User: The target is a bacterial haloacid dehalogenase: MNPPRIAGFLLDLDGTLVDTETLNLACSLHALESLGLPDAKSLCEGLVGIDWPAYRQRLFGHYGADFPLNDFGAAYLRHRASMLEDGLPLKPGVVPLLSAMRESGRPMAIATSSHRRSAHEHLALGGIDGYFDVVVTRDDVDLGKPDPALYLLAAQRVGLAPADCLAVEDSIPGVTASHAAGVPTLIVPDLTQPPEDIRRRCLAVLPDLHAVLDLLRREGVLGGAG

The starting design is an 80-residue minibinder: QKPLTLRQVYLIFAPVLEEFNKFKKENGKKKLSKDEKDFFDFLKDILDSFEKESDDPEVKKYLRKVKKMLNEVDDDDDDD

A model of the two together, with the target as the first chain:
């Protein structure tokens, strides 16, 4: 029996375990459709992953200066609240991966840019709060991602050197943080592919968490299906 | 449309408060850019709309708290 080279797991939350972008897309679509606006589906595909000024510009650019921004925002936020009452959707492969990691007996931590209240609420809404004894949040550090502090603290709290941990991330700031902390990292891109410099900082780029689980089983880090 | 519950307003505005706190931490006492001010004004208008429709005193209290926090950046010049 080989001792594992990876002694613990440091996991990002939003975009890695919980599917916040699919939620955001559904809210944009609902809001436009509830206002009776045309082309909602095609426009919303262009709203993924952009900042507020670009988001606003696309709405006004498509619908004109009279776009009812405040009515749109209210409909968006109301629908978001309604969807979150049903639970926060998970990325594909989360439960099988977290189950296998837990069965391995290795410590598991969250390292998130979210604040403590939001992080614990997202974990609870996603039904995955029971997997993690350690949750490191924005409140625990002076600087968030891309600063390495979240990952350094997560490694410290699970009692491991950063190099003996594995991170799973979806984002450029997240990979920058884990890499700067010296944590070997797998990236599972959310909605956009990472640039080459981010890819080079990672052990691998994988399409989803099913692929992460398959890799870890193939490498002997995690046991086979139980 | 049913008025929002307290839990629903928490679900909506906890991320807003986190983003506001992140903004203050990263920018200190710098004045808002035009885009940032437009975004906060947009959020304040939505808060006003939700407050007006609510009959629940706890919902109104929370929404006023969120709006007051957002106003701290705009009102820093007036408060000295």
């Amino acid at each position: 029996m080989n001792p594992p080279r990876i002694a613990g797991f440091l996991l990002d939350l939003d975009g890695t375990l919980v599917d916040t972008e699919t939620l955001n897309l559904a809210c944009s679509l609902h809001a436009l459709e509830s206002l009776g606006l045309p082309d909602a589906k095609s426009l919303c595909e262009g709203l993924v992953g952009i900042d507020w000024p670009a988001y606003r510009q696309r709405l006004f650019g498509h619908y004109g200066a009279d776009f009812p921004l405040n009515d749109f925002g209210a409909a968006y936020l109301r629908h978001r609240a309604s969807m979150l009452e049903d639970g926060l959707p998970l990325k594909p492969g989360v439960v099988p991966l977290l189950s296998a990691m837990r069965e391995s007996g290795r410590p598991m931590a969250i390292a998130t840019s979210s604040h403590r209240r939001s992080a614990h609420e997202h974990l609870a809404l996603g039904g995955i709060d029971g997997y993690f004894d350690v949750v490191v949040t924005r409140d625990d550090v002076d600087l968030g991602k891309p600063d390495p502090a979240l990952y350094l603290l997560a490694a410290q709290r699970v009692g491991l050197a950063p190099a003996d941990c594995l991170a799973v991330e979806d984002s450029i700031p997240g990979v920058t943080a884990s890499h700067a902390a010296g944590v070997p990292t797998l990236i599972v891109p959310d909605l956009t592919q990472p640039p080459e410099d981010i890819r080079r900082r990672c052990l691998a780029v994988l399409p989803d968490l099913h692929a992460v689980l398959d890799l870890l089983r193939r490498e002997g880090v995690l046991g086979g299906a139980g | 449309q049913k008025p929002l519950t307290l839990r629903q307003v928490y679900l909506i505005f906890a991320p807003v408060l986190e983003e506001f706190n992140k903004f203050k931490k990263e920018n200190g006492k710098k004045k808002l850019s035009k885009d940032e001010k437009d975004f906060f004004d947009f959020l304040k208008d939505i808060l006003d709309s939700f407050e007006k429709e609510s009959d629940d005193p706890e919902v109104k209290k929370y929404l006023r708290k969120v709006k007051k926090m957002l106003n701290e950046v705009d009102d820093d010049d007036d408060d000295d």

How does it sit on the target?

Advisor: Every structure and effect described here comes from computer prediction of the interface, not from measurement. Two binder helices make most of the contacts. On helix 2, Phe39, Phe42, Ile46 and Phe50 cover a target surface that includes Trp52, Leu69, Gly73, Ala74 and Leu77. Helix 1 reaches the target's Ala81, Glu85 and His115, while the binder's N-terminal loop lies against target Arg78.

User: What does methionine in place of the binder's Leu43 do?

Advisor: Leu43, on helix 2, has no lasting contact with the target. The mutation is predicted to stabilize the complex, so this mutant becomes the parent sequence, on which further mutations are made. Met43 rests against the target's Leu77, probably because its longer, flexible side chain reaches a hydrophobic surface that branched leucine cannot.

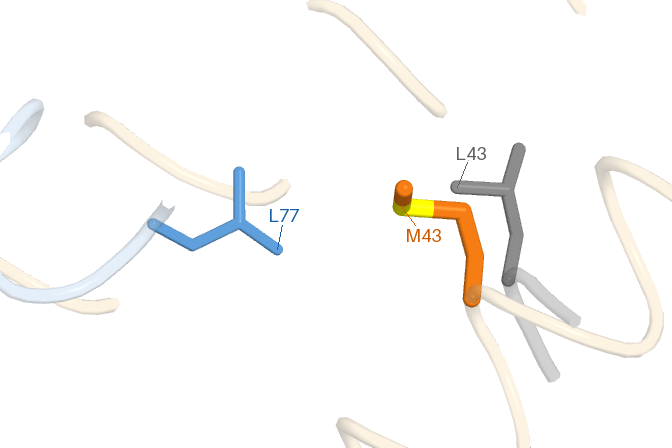
Methionine in place of Leu43 beside target Leu77, with the old side chain gray, the new one orange and the target's residues blue. The close-ups each come from a single predicted structure, whose polar contacts are dashed; the text follows the consensus of the predictions, so the two can differ.

User: And valine in place of Phe39?

Advisor: Phe39, on helix 2, lies against the target's Trp52. Valine is predicted to destabilize the complex and is not kept. It only grazes Trp52, and elsewhere binder Asp35 loses target Pro53 while binder Glu18 loses target His115 and Ser118. The large ring seems to help seat the binder well beyond its own patch.

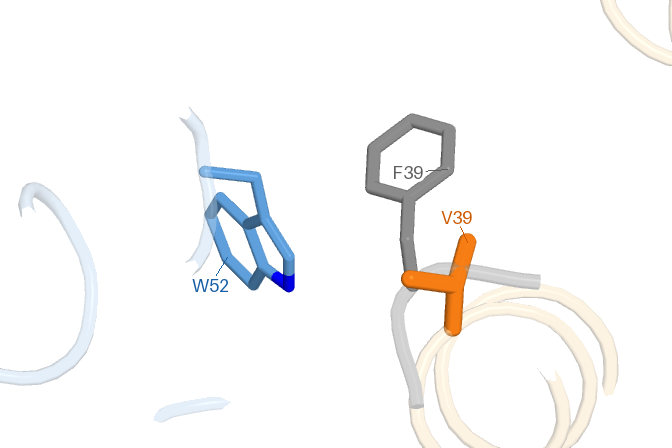
Valine in place of Phe39, with target Trp52.

User: What about phenylalanine in place of Lys22 together with leucine in place of Phe42?

Advisor: Lys22, on helix 1, touches target His115, and Phe42, on helix 2, touches target Trp52, Leu69 and Gly73. Together the mutations are predicted to stabilize the complex, and both join Met43 in the parent sequence. Phe22 meets the target's His115 and Arg138, while Leu42 keeps Trp52 and Leu69 and trades Gly73 for Asn70. A ring may suit the flat histidine and arginine groups, and leucine may fit its site more easily, but neither mutation can be credited alone.

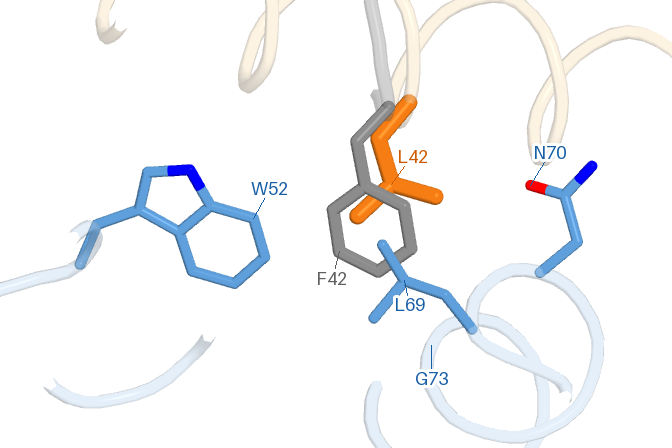
Leucine in place of Phe42, with target Trp52, Leu69, Asn70 and Gly73.

User: How does tyrosine in place of Gln8 fare?

Advisor: Gln8, on helix 1, contacts the target's Ala81 and Glu85 and hydrogen bonds to the latter. The prediction is that tyrosine destabilizes the complex, so glutamine stays. Tyr8 touches target Ala81, Ser82 and Glu85 but lacks the hydrogen bond. That loss, or the ring's bulk, may outweigh a new salt bridge from binder Lys2 to Glu85.

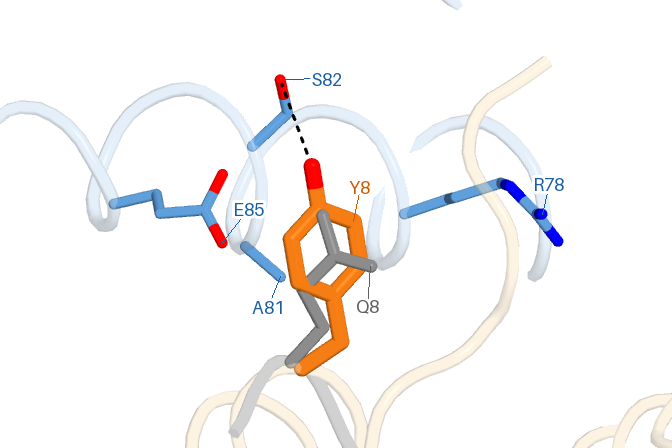
Tyrosine in place of Gln8, with target Arg78, Ala81, Ser82 and Glu85.

User: What happens with methionine in place of Ser49?

Advisor: Ser49, on helix 2, makes no consistent target contact. Predicted stability is about the same, and the parent sequence stands. Met49 and binder Asp45 both settle against target Asn70, but covering this polar residue apparently adds little.

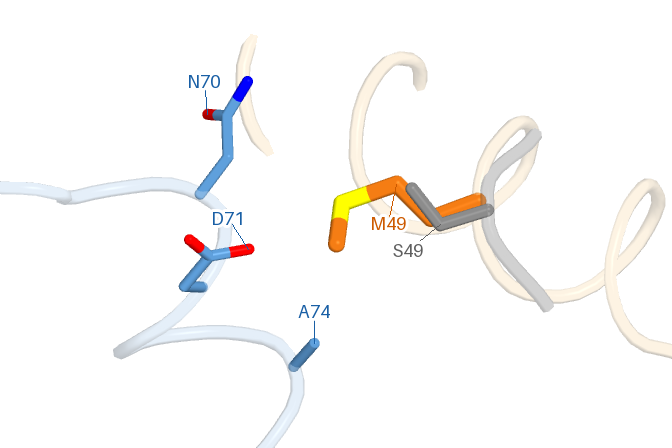
Methionine in place of Ser49, with target Asn70, Asp71 and Ala74.

User: And arginine in place of Lys25?

Advisor: Lys25, on helix 1, is near target Arg138 in the starting design but has no regular partner in the parent sequence. The mutation is predicted neither to stabilize nor to destabilize the complex and is dropped. Arginine finds no partner either, so it probably just preserves an exposed charge.

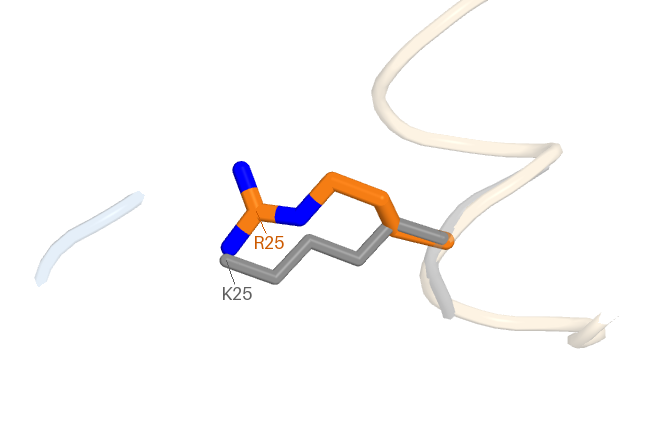
Arginine in place of Lys25, with no target residue near enough to show.

User: What of lysine in place of Glu26, plus methionine in place of Lys65?

Advisor: Glu26, on helix 1, brushes target Arg138, while Lys65, on helix 3, has no sustained target contact. This mutant is predicted to be about as stable in complex as the parent sequence, which is retained. Lys26 forms a salt bridge with target Asp142 but sits near the positive Arg138, so attraction and repulsion may cancel. Met65 gains no contact.

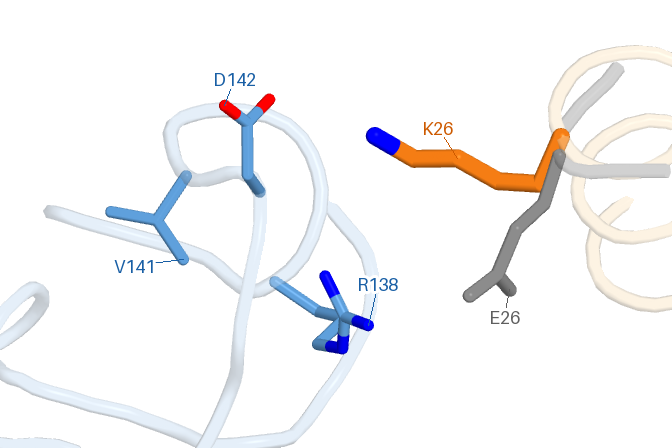
Lysine in place of Glu26, with target Arg138, Val141 and Asp142.

User: What does tyrosine in place of Phe50 do?

Advisor: In the parent sequence, Phe50 on helix 2 rests on target Ala74. Modelled stability hardly moves, so phenylalanine remains. Tyr50 keeps that contact and hydrogen bonds to the target backbone at Ala74 and Arg78. The new bonds may only repay the cost of taking the hydroxyl out of water.

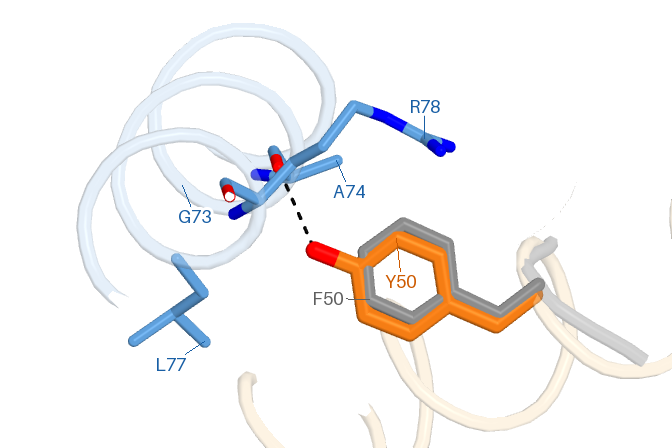
Tyrosine in place of Phe50, with target Gly73, Ala74, Leu77 and Arg78.

User: How about serine in place of Gln1, combined with lysine in place of Glu26?

Advisor: Gln1, in the N-terminal loop, lies against target Arg78, and Glu26 skims target Arg138. No clear change in stability is predicted, and neither mutation is carried forward. Ser1 scarcely reaches Arg78, and Lys26 again approaches Arg138, this time without the salt bridge. Both changes look mildly unfavorable, so the contacts do not readily explain the result.

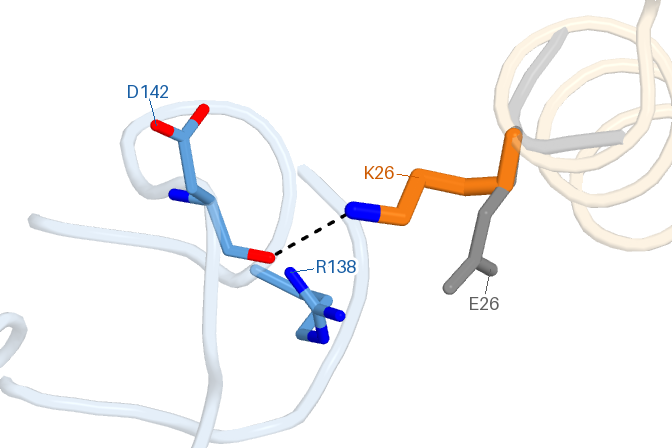
Lysine in place of Glu26, with target Arg138 and Asp142.

User: And leucine in place of Asp38?

Advisor: Asp38, on helix 2, has no settled partner on the target. The complex is predicted to be about equally stable, leaving the parent sequence as it is. Leu38 makes only glancing contact with target Arg56, probably burying too little surface to matter.

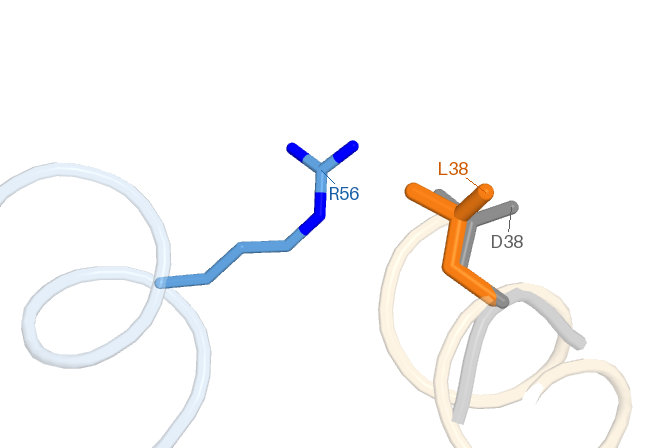
Leucine in place of Asp38, with target Arg56.

User: What about leucine in place of Glu53?

Advisor: Glu53, on helix 2, forms a salt bridge with target Arg78. The mutation leaves predicted stability essentially unchanged and is not adopted. Leu53 hardly meets Arg78, which suggests that the bridge contributes little, as is common for charge pairs exposed to water.

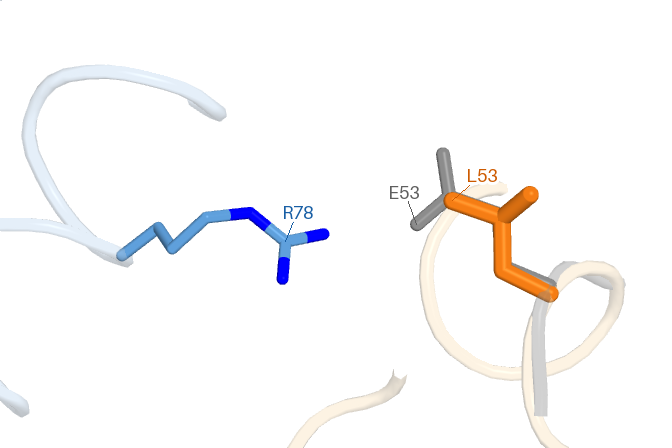
Leucine in place of Glu53, with target Arg78.

User: How does serine in place of Glu18 turn out?

Advisor: Glu18, on helix 1, touches the target's His115 and Arg117, near the like-charged Asp139. It hydrogen bonds to the target backbone at Arg116, Arg117 and Ser118, and to the Ser118 side chain. Serine is predicted to destabilize the complex, so glutamate stays. Ser18 loses those bonds and only brushes His115 and Arg117, although binder Leu11 gains contact with target Leu84. Glutamate probably caps the start of this target helix, where free backbone NH groups welcome a carboxylate, and serine is too short to substitute.

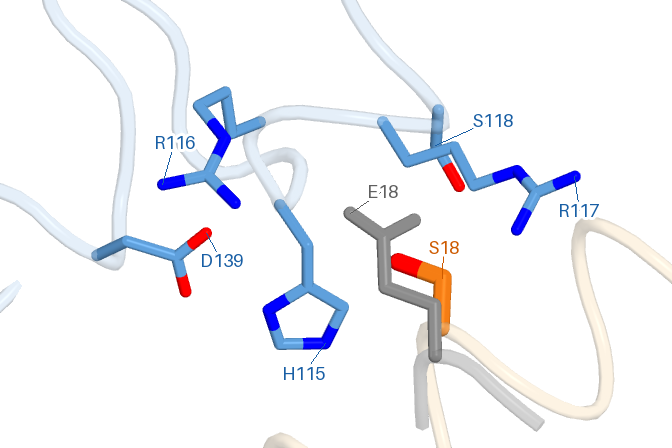
Serine in place of Glu18, with target His115, Arg116, Arg117, Ser118 and Asp139.

User: And glutamate in place of Tyr10?

Advisor: Tyr10, on helix 1, leans on target Arg117 and hydrogen bonds to it. Predicted stability stays level, and tyrosine is retained. Glu10 has no persistent contact, but binder Arg7 gains a salt bridge with target Glu121 and binder Leu11 meets target Leu84, which may offset the loss.

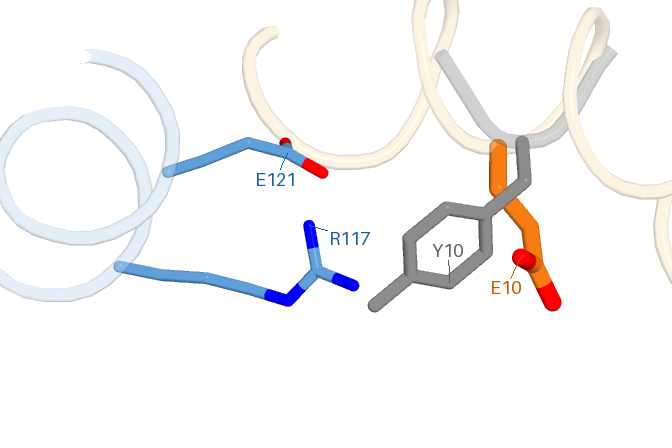
Glutamate in place of Tyr10, with target Arg117 and Glu121.

User: What does leucine in place of Asp45 do?

Advisor: In the parent sequence, Asp45 on helix 2 only grazes target Asn70. The mutation has no evident effect on computed stability and is set aside. Leu45 sits more fully against Asn70, but a hydrophobic side chain probably gains little from a polar amide.

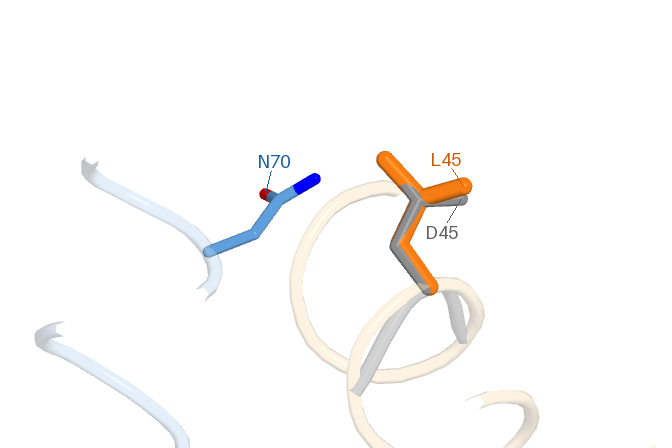
Leucine in place of Asp45, with target Asn70.

User: What about isoleucine in place of Asp35?

Advisor: Asp35, on helix 2, rests against target Pro53. The prediction shows much the same stability, so the parent sequence holds. Ile35 touches the same proline, suggesting that this contact tolerates either a charged or a hydrophobic side chain.

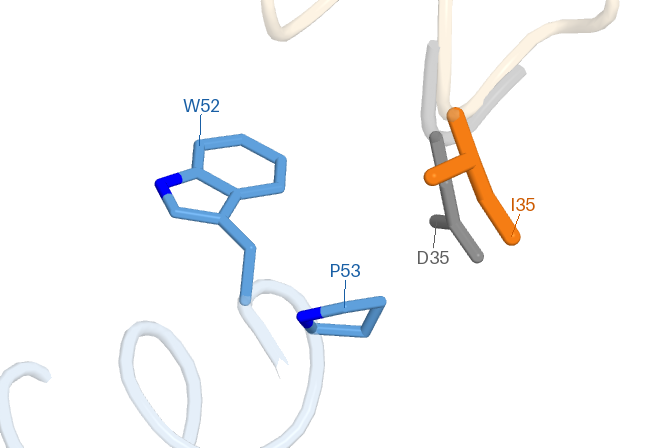
Isoleucine in place of Asp35, with target Trp52 and Pro53.

User: And threonine in place of Asp45?

Advisor: Asp45 still has just its faint contact with target Asn70. Threonine is predicted neither to stabilize nor to destabilize the complex and is not kept. It lies against Asn70 as leucine does, so closer contact here seems to bring little with either chemistry.

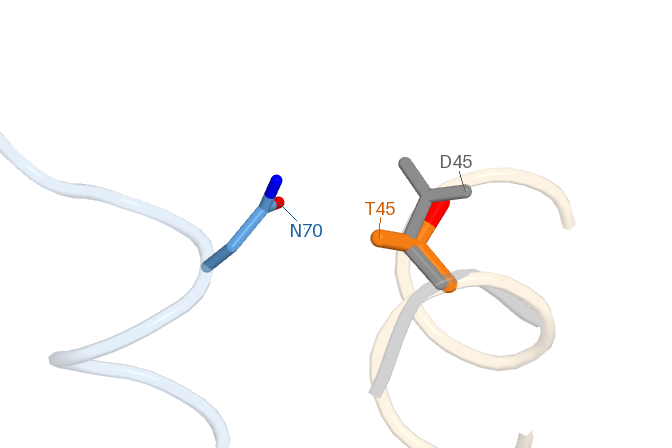
Threonine in place of Asp45, with target Asn70.

User: Which design is best overall?

Advisor: It has phenylalanine in place of Lys22, leucine in place of Phe42 and methionine in place of Leu43. Together these are predicted to stabilize the complex greatly relative to the start, and the interface is modelled with confidence. Its sequence is: QKPLTLRQVYLIFAPVLEEFNFFKKENGKKKLSKDEKDFFDLMKDILDSFEKESDDPEVKKYLRKVKKMLNEVDDDDDDD

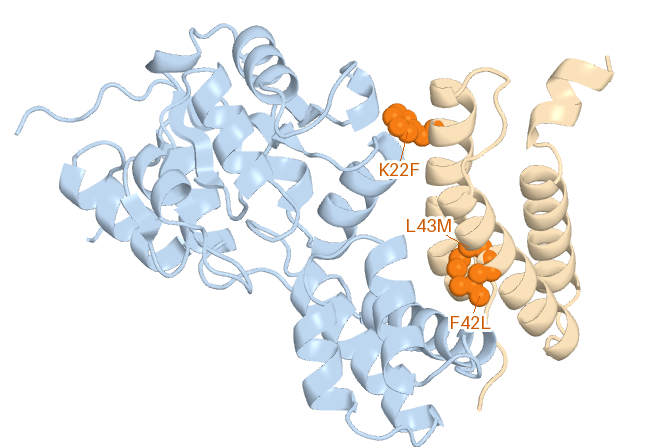
The whole final complex, with the target pale blue, the binder pale orange and the side chains that differ from the start as orange spheres.

User: What does this target want from a binder?

Advisor: The predictions favor a hydrophobic face on binder helix 2, with a large ring at position 39 against target Trp52, methionine at 43 reaching target Leu77, and Ile46 alongside. On helix 1 they favor polar side chains long enough to hydrogen bond: glutamate at 18 for the target's Arg116 to Ser118, and glutamine at 8 for target Glu85. The binder's Phe22 and Leu42 are favored as a pair, with their separate contributions unknown.

The predictions argue against shrinking binder position 39 to valine or 18 to serine, and against tyrosine at 8. Extra contact with target Asn70 and changes of charge around the edge of the interface bring no clear predicted gain.